The target is a FeoA-like domain-containing protein from Gammaproteobacteria, a member of a family associated with ferrous iron transport. The sequence used here may represent one domain of it.

Target sequence: MKTQNITQAFPLAMASQGEWVKIDRVVGGKNLFKRLIAMGLIEETELQVLQRQKGNGIVVARGETRLALGIGMANKIMVVPIEEN

The binder is a 220-residue antibody Fv with this starting sequence: VH: DVQLQESGPSLVKPSQTLSLTCSVTGDLIAERWNSWIRKFPGNRLEYMGFVDYDGSIYYNPSLKSRISITRDTSKNQYYLDLNSVTTEDTATYYCANRPEKYWGQGTLVTVSA VL: DIVLTQSPATLSVTPGNSVSLSCRASQSVDLFLHWYQQKSHESPRLLIKYAKFLESGIPSRFSGSGSGTDFTLSINSVETEDFGMYFCQQSDDLPPTFGGGTKLEIK

Backbone model:
């Protein structure tokens, strides 16, 4: 059954500046996942996209912490939109 | 909301195949790690196996000659078959997904002559 | 298989007091250790993921700590709804395995 109640996740790299998102899952190997755990970027982590950098990646806020993510990493973090905090 | 529901027989005779279905709503099984876990009398939990989001399948070696996990993404269901059951397979069977965040309510399967 | 040893097997506590539950792994599981609560006739409920991250919707009185082989689940000011079974589970190596559980009961 395909309904409007199922929200499709999309890569963090595709999120708009200012958008609030929540990490749905990470696609990739265990080594990437360990790096993201160390950065506190795990399932259900809420982020706000602060800026998009031409050709290089994305800056996000995790609470009071700002994180710069390269485009390769941001493409492997799948997110869903959420309402502003 | 994500909901999982196990369905199948509550009583199975020894030597038969135990077959269970997990029906999932509120999420797509093709994008998740979908697992089967059972709880024996006495509170021992055993991870039986999973099907990953890319379709890769893992079976616990303790069960690998008897277990089969399959899925039907068009029905958003995945399945457990456990062959050649004995009374030692009496347990509450759970389906779970994500990493194991969402669980079904569990179904008690009794194996008895 | 990685063996997870939970202690104590039973923990009696008066509501309002704080407790700590132990899970020890037979080999390092890094941060891939998760905590579940299971009340009678209910499904397991994920409390803590990756040793220390509180799952959404879980009260802040629950916290987790540890890495490698020694892990602790702490409950500050235990409430009556907290009584039940607590299991740790590792996901570092296959098969994923569970501890034998700690029963938290009213003193």
């Amino acid at each position: 059954m395909k309904t409007q109640n199922i929200t499709q996740a999309f890569p963090l790299a595709m999120a708009s500046q200012g958008e609030w998102v929540k990490i749905d899952r990470v696609v990739g190997g265990k080594n990437l996942f360990k790096r993201l755990i160390a950065m506190g970027l795990i399932e259900e982590t809420e982020l706000q996209v602060l800026q998009r950098q031409k050709g290089n990646g994305i800056v996000v806020a995790r609470g009071e912490t700002r994180l710069a993510l390269g485009i390769g990493m941001a493409n492997k973090i799948m997110v869903v939109p959420i309402e502003e905090n | 909301d994500v909901q999982l529901q196990e369905s199948g027989p509550s009583l199975v005779k020894p030597s038969q195949t135990l077959s269970l279905t997990c029906s999932v709503t509120g999420d797509l099984i093709a994008e998740r790690w979908n697992s089967w876990i059972r709880k024996f009398p006495g509170n021992r939990l055993e991870y039986m196996g999973f099907v990953d989001y890319d379709g890769s399948i893992y079976y616990n070696p303790s069960l690998k000659s008897r277990i089969s996990i399959t899925r039907d993404t068009s029905k958003n269901q995945y399945y457990l078959d456990l062959n050649s059951v004995t009374t030692e397979d009496t347990a509450t069977y759970y389906c779970a997904n994500r990493p194991e965040k969402y669980w079904g309510q569990g179904t008690l399967v009794t194996v008895s002559a | 298989d990685i063996v997870l040893t939970q202690s104590p097997a039973t923990l009696s506590v008066t509501p309002g007091n704080s407790v700590s539950l132990s899970c020890r792994a037979s080999q390092s599981v890094d941060l891939f250790l998760h905590w579940y609560q299971q009340k009678s006739h209910e499904s397991p409920r994920l409390l803590i993921k990756y040793a220390k991250f509180l799952e959404s919707g879980i009260p802040s009185r629950f916290s987790g700590s540890g890495s490698g082989t020694d892990f602790t689940l702490s409950i500050n000011s235990v409430e009556t709804e907290d009584f039940g079974m607590y299991f740790c589970q590792q996901s570092d190596d296959l098969p994923p395995t569970f501890g034998g559980g700690t029963k938290l009961e009213i003193k």

The site on the target comprises helix residues K30, F33, K34 and I37, strand residues D24, R25 and E44, and loop residues M1, Q4, I6, Q8, G40, I42 and E43. Initially, VL covers the hydrophobic patch formed by target F33, I37 and I42, while VH mainly meets charged residues. Binder residues are labelled VH or VL and numbered sequentially along each chain, not by an antibody scheme. All structures and binding effects described here are computed, and none is measured.

## Mutant 1: VH L28W

For the VH L28W mutant, the predicted verdict is an equivalent binder. In CDR-H1, leucine rests against target I6. Tryptophan keeps that contact and extends to target Q8, while VL L31 gains contact with target I37. The added packing brings no evident advantage, and the starting design remains the running best.

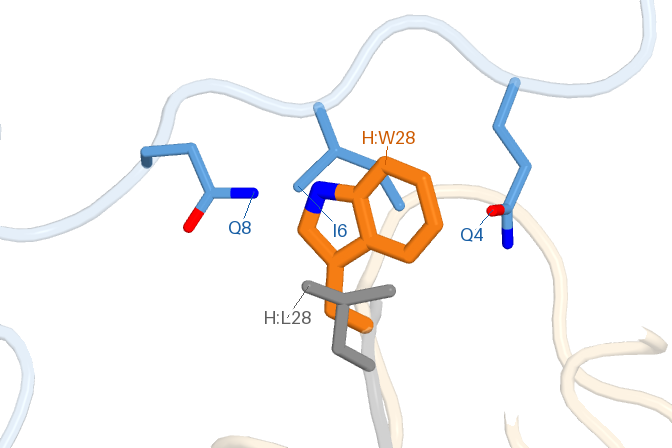
VH L28W is shown with the old side chain in gray, the new one in orange, and target Q4, I6 and Q8 in blue. Throughout, dashed lines are the polar contacts of just the one model drawn; only those that persist from model to model count as bonds in the text.

## Mutant 2: VH R32Q and VL D92Q

In this binder, VH R32Q with VL D92Q reduces predicted binding. VH R32 in CDR-H1 originally forms a salt bridge with target D24, and VL D92 in CDR-L3 forms a salt bridge and a backbone hydrogen bond with target K30. The mutant cannot be placed reliably on the target. Neutral glutamines would forfeit both charge pairs, a plausible cause, although neither edit is isolated. Both are discarded.

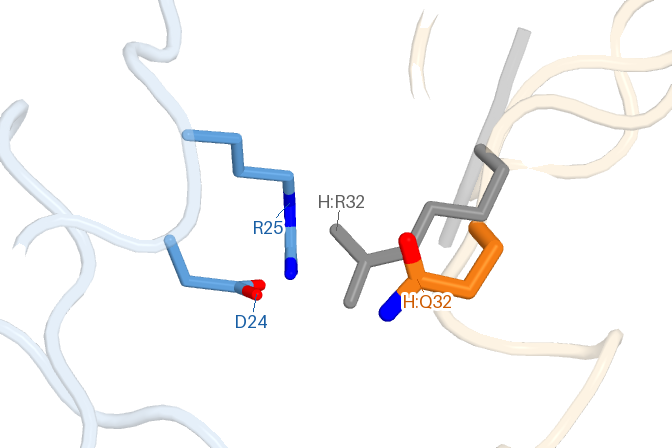
VH R32Q is shown with target D24 and R25.

## Mutant 3: VH Y53W and VL D30L

After VH Y53W and VL D30L, the binder is expected to bind more loosely. VH Y53 in CDR-H2 only grazes target V27 and G28, whereas VL D30 in CDR-L1 forms a salt bridge with target K34. No dependable structure emerges to show whether the larger ring, the lost charge or both are responsible. The running best is unchanged.

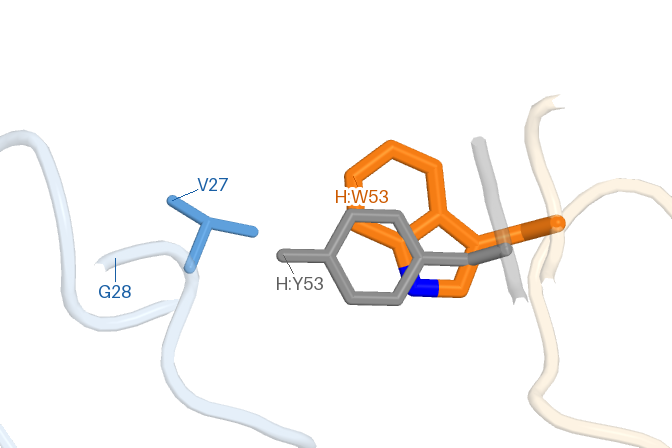
VH Y53W is overlaid on the earlier design's pose, beside target V27 and G28.

## Mutant 4: VH D27T and VL Y50M

With VH D27T and VL Y50M, the modelled association with the target seems to deteriorate. VH D27 in CDR-H1 makes marginal contact with target I6. VL Y50 in CDR-L2 lies against target F33, I37, I42 and E43 and hydrogen-bonds to the last of these. Losing the tyrosine is therefore the likelier cause, but the edits are made together and the mutant's binding mode is uncertain. Neither is kept.

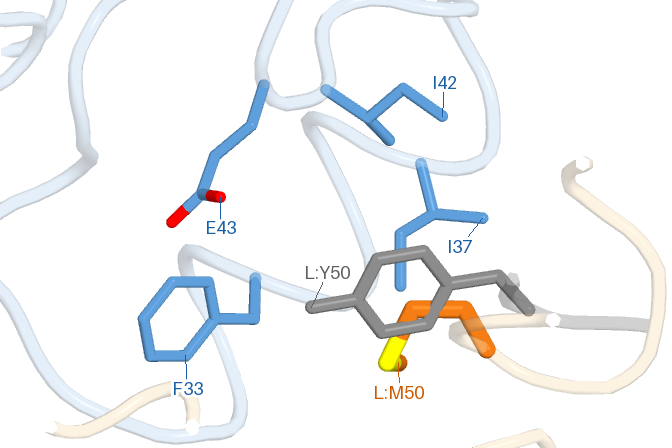
VL Y50M is shown with target F33, I37, I42 and E43.

## Mutant 5: VL Y50W

For VL Y50W, the computed verdict is an impaired binder. Tryptophan remains aromatic, but it is bulkier than tyrosine and lacks its hydroxyl. It may fit poorly against target F33, I37 and I42 or lose the hydrogen bond to target E43, though there is no reliable complex to confirm either. Aromatic character alone appears insufficient, and tyrosine stays.

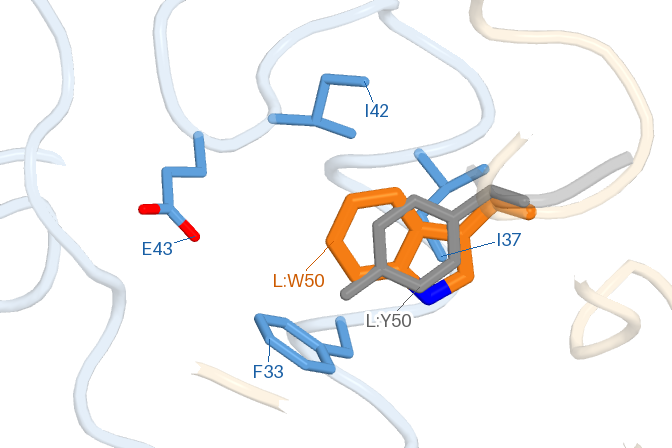
VL Y50W is shown with target F33, I37, I42 and E43.

## Mutant 6: VH E31Y and VH E100G

In this binder, VH E31Y with VH E100G boosts predicted binding. VH E31 in CDR-H1 forms a salt bridge with target R25 but also sits near the like charge of target D24. Tyrosine gives up the bridge, keeps the packing against target R25 and adds a hydrogen bond to target Q8. VH position 100 in CDR-H3 has no persistent target contact before or after.

Removing two carboxylates may ease the approach to the acidic part of the site, although the contribution of each edit is unresolved. Both are carried forward in the new running best.

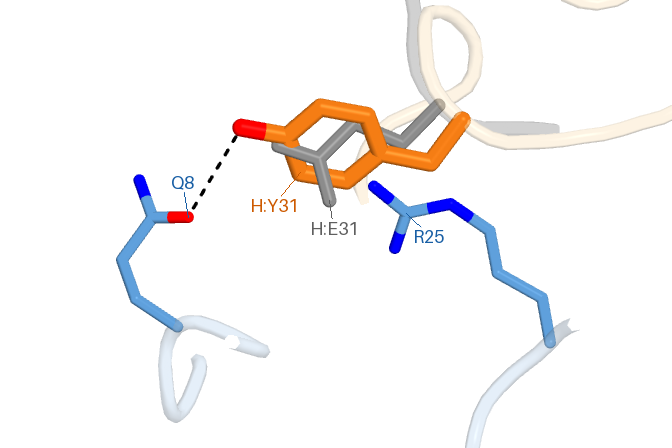
VH E31Y is shown with target Q8 and R25.

## Mutant 7: VL K49R

After VL K49R, the binder is expected to bind much as before. This framework position contacts target I42 with either side chain. Arginine replaces a hydrogen bond to the backbone of target E43 with a salt bridge to that residue, while VH K101 loses its bridge to target E44. The changes may offset each other, and lysine is retained.

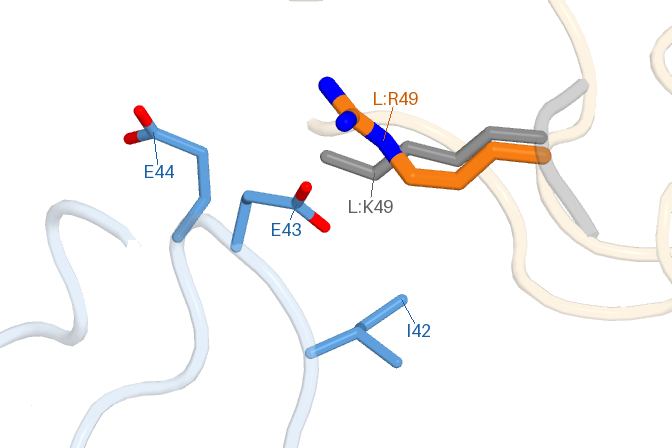
VL K49R is shown with target I42, E43 and E44.

## Mutant 8: VH R32Y

With VH R32Y, the computed association seems to deteriorate sharply. Arginine pairs with target D24 despite the nearby positive charge of target R25. Tyrosine cannot form this salt bridge, and the mutant has no well-defined placement. This single edit suggests that the charge pair matters, in agreement with mutant 2, and it is rejected.

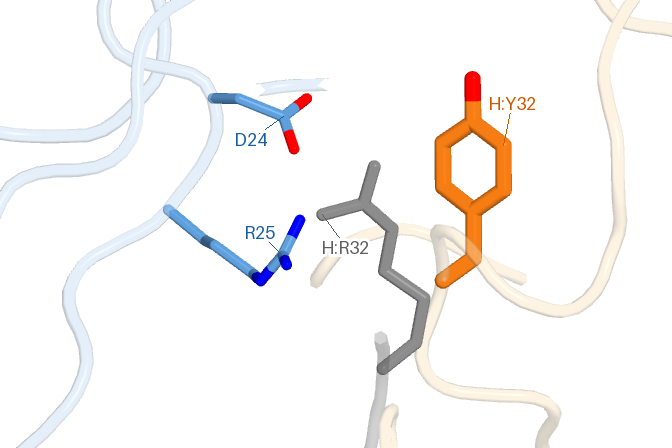
VH R32Y is shown with target D24 and R25.

## Mutant 9: VL D30G and VL D92E

For VL D30G with VL D92E, the predicted verdict is an equivalent binder. Glycine loses the packing and salt bridge that VL D30 makes with target K34. The longer VL E92 keeps the backbone hydrogen bond to target K30 but moves its salt bridge from that lysine to target K34, perhaps compensating in part. Neither edit is carried forward.

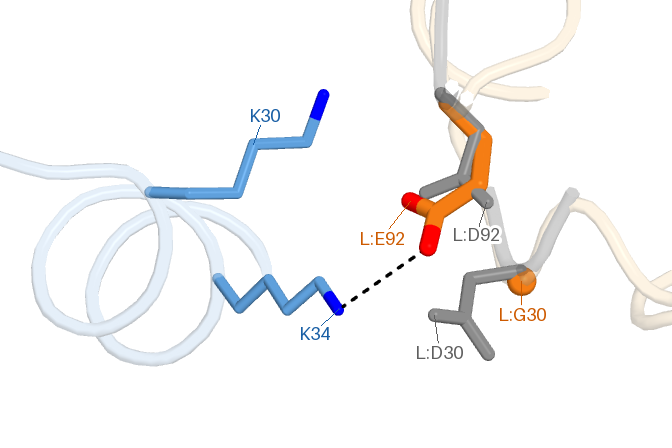
VL D92E and VL D30G are shown with target K30 and K34.

## Mutant 10: VL Y50L

In this binder, VL Y50L greatly reduces predicted binding. The tyrosine of the running best spans target F33, I37 and I42, whereas leucine yields no convincing complex. A branched aliphatic side chain probably lacks the reach and flat face needed here. Taken with the tryptophan result, this points to a requirement for shape beyond simple hydrophobicity. The edit is discarded.

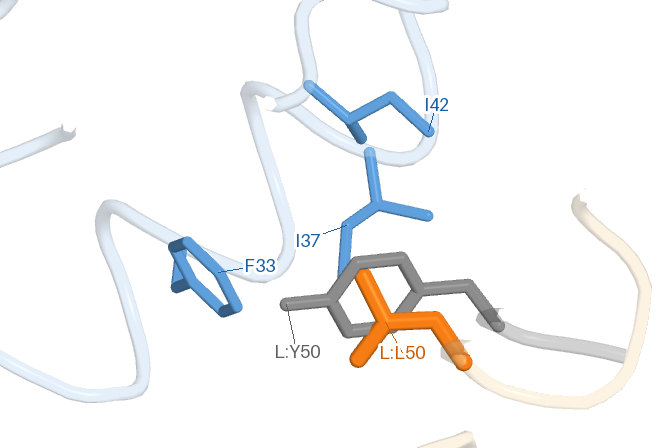
VL Y50L is shown with target F33, I37 and I42.

## Mutant 11: VH L28F and VL Y50N

After VH L28F and VL Y50N, the binder is predicted to bind far more loosely. The original residues contact target I6 and the hydrophobic patch, respectively, and the new contacts cannot be assigned with confidence. Because VH position 28 tolerates tryptophan, the small, polar asparagine is the more probable cause, though it is not tested alone. Neither edit is kept.

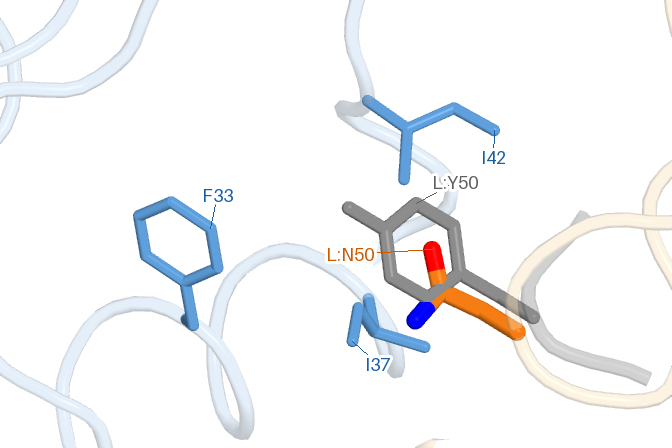
VL Y50N is shown with target F33, I37 and I42.

## Mutant 12: VH K101R and VL E55S

With VH K101R and VL E55S, the modelled association seems to improve. In CDR-H3, arginine preserves the lysine's salt bridge to target E44 and also packs against that residue. VL position 55 in CDR-L2 makes no lasting target contact in either form. Elsewhere, VH R32 gains a hydrogen bond to the backbone of target D24, and VH R98 trades its bridge to target E44 for packing and a bridge with target E43.

The broader guanidinium group and the removal of a negative charge may both suit this acidic surface. The two edits enter the running best together.

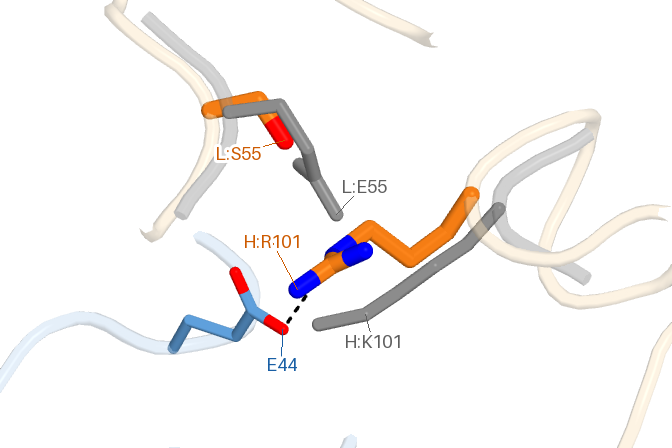
VH K101R and VL E55S are shown with target E44.

## Mutant 13: VH Y31E and VH W33L

For VH Y31E with VH W33L, the computed verdict is an equivalent binder. Restoring glutamate recovers the salt bridge to target R25 in place of the tyrosine's packing there and its hydrogen bond to target Q8. VH position 33, also in CDR-H1, has no stable target contact with either residue. VL Y50 regains its hydrogen bond to target E43, while VH R32 and VH R98 lose the contacts acquired in mutant 12.

Tyrosine thus seems dispensable at VH position 31 in this background, which cautions against crediting it alone for mutant 6. The running best is unchanged.

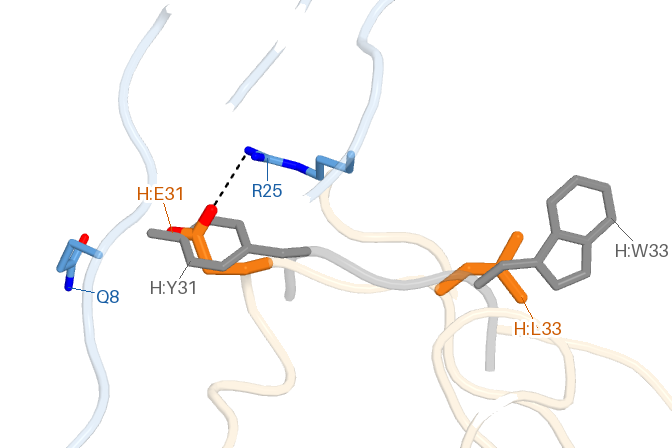
VH Y31E and VH W33L are shown with target Q8 and R25.

## Mutant 14: VL F53K

In this binder, VL F53K severely reduces predicted binding. The CDR-L2 phenylalanine lies over target G40 and I42, where glycine's lack of a side chain can let a ring approach closely. A flexible, charged lysine is presumably a poor substitute, and no reliable bound arrangement is found. Phenylalanine is retained.

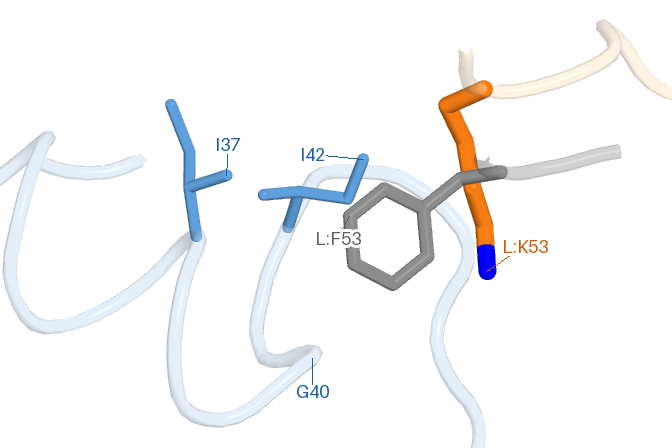
VL F53K is shown with target I37, G40 and I42.

## Mutant 15: VL L31F and VL Y50L

After VL L31F and VL Y50L, the binder is expected to bind far more loosely. VL L31 in CDR-L1 touches target I37, part of the patch covered by VL Y50, and the mutant's own contacts are uncertain. VL Y50L already causes a large predicted loss alone, so phenylalanine evidently fails to rescue it, while its separate effect is unknown. Both edits are dropped.

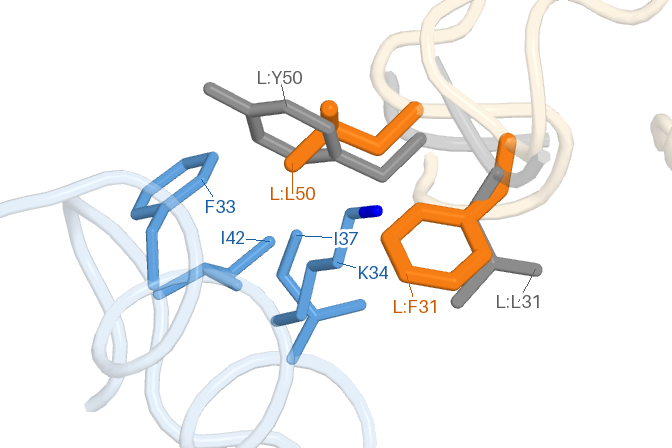
VL Y50L and VL L31F are shown with target F33, K34, I37 and I42.

## Mutant 16: VL S56A

With VL S56A, the modelled association seems to hold. Serine and alanine at this CDR-L2 position both merely brush target E44, suggesting that the hydroxyl contributes little. The running best keeps serine.

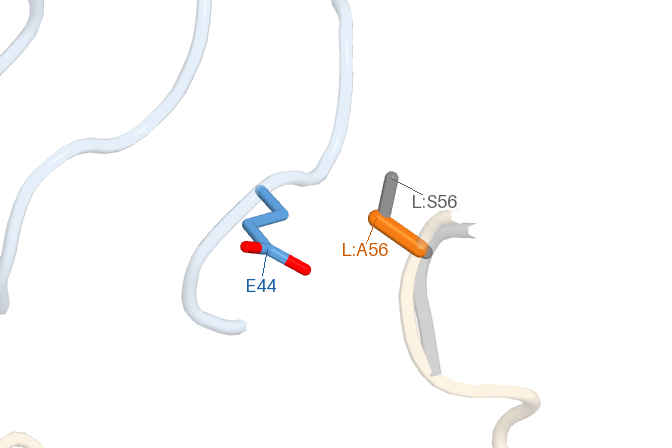
VL S56A is shown with target E44.

## Mutant 17: VL D30W

For VL D30W, the predicted verdict is an improved binder. The salt bridge to target K34 gives way to packing against target K34 and I37, while VH R98 loses its contacts with target E43. The indole probably covers the aliphatic part of the lysine and extends the hydrophobic interface.

Leucine and glycine at this position bring no gain in mutants 3 and 9. This is consistent with a benefit from the large ring rather than from charge removal, although both mutants contain a second edit. VL D30W joins the running best.

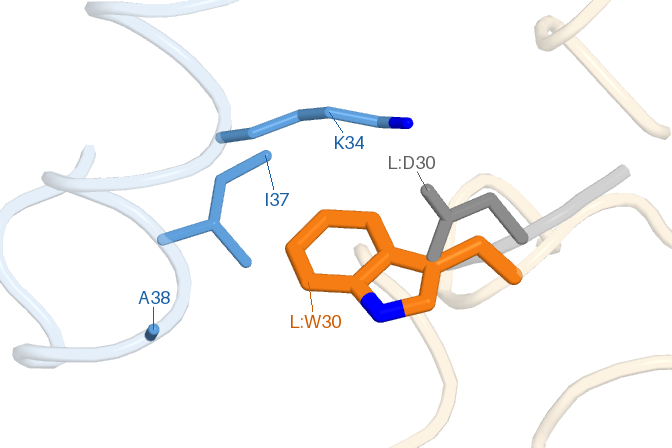
VL D30W is shown with target K34, I37 and A38.

## Mutant 18: VH D52N and VH P99K

In this binder, VH D52N with VH P99K boosts predicted binding. VH P99 in CDR-H3 has no consistent target contact in the running best, whereas lysine forms a salt bridge with target E43. VL Y50 also regains packing against that glutamate. VH position 52 in CDR-H2 has no regular target contact before or after.

The new bridge is the most direct explanation, but altered loop flexibility or the loss of another negative charge may contribute. Both edits are kept.

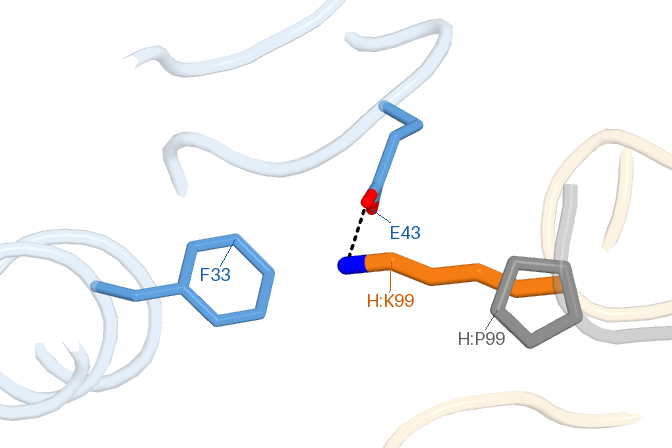
VH P99K is shown with target F33 and E43.

## Final design and target preferences

Mutant 18 is the overall best, with a confidently modelled interface and far better predicted binding than the starting design. It carries VH E31Y, D52N, P99K, E100G and K101R, together with VL D30W and E55S.

Final sequence: VH: DVQLQESGPSLVKPSQTLSLTCSVTGDLIAYRWNSWIRKFPGNRLEYMGFVNYDGSIYYNPSLKSRISITRDTSKNQYYLDLNSVTTEDTATYYCANRKGRYWGQGTLVTVSA VL: DIVLTQSPATLSVTPGNSVSLSCRASQSVWLFLHWYQQKSHESPRLLIKYAKFLSSGIPSRFSGSGSGTDFTLSINSVETEDFGMYFCQQSDDLPPTFGGGTKLEIK

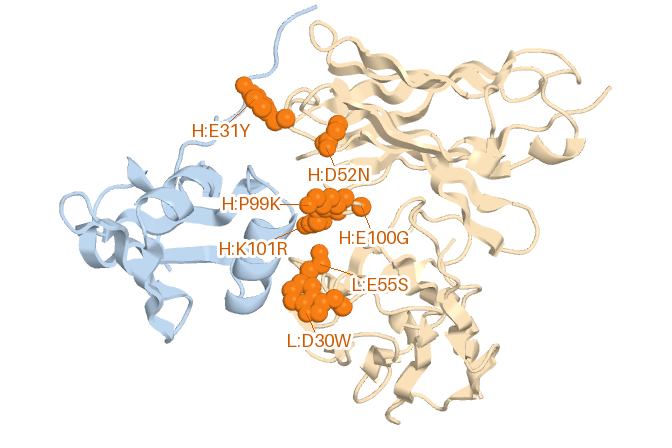
The final complex is shown with the target in pale blue, the binder in pale orange, and side chains that differ from the start as orange spheres.

The predictions favor aromatic coverage of the target's hydrophobic patch and its rim. This means tyrosine at VL 50 against target F33, I37 and I42, phenylalanine at VL 53 over target G40 and I42, and tryptophan at VL 30 against target K34 and I37. VL F32 also lies along the target helix, although no mutant tests it.

Opposite the acidic residues, the predictions favor positive side chains: arginine at VH 32 for target D24, lysine at VH 99 for target E43, and arginine at VH 101 for target E44, supported by VL K49. An acidic residue at VL 92 complements the target's helix lysines. Removing carboxylates that lack a target partner accompanies several gains, but always alongside another edit. VH 28, VH 31 and VL 56 appear more permissive.

The edits to avoid, according to the predictions, are replacing VL Y50 with either a smaller side chain or a larger ring, putting lysine in place of VL F53, and removing the positive charge of VH R32.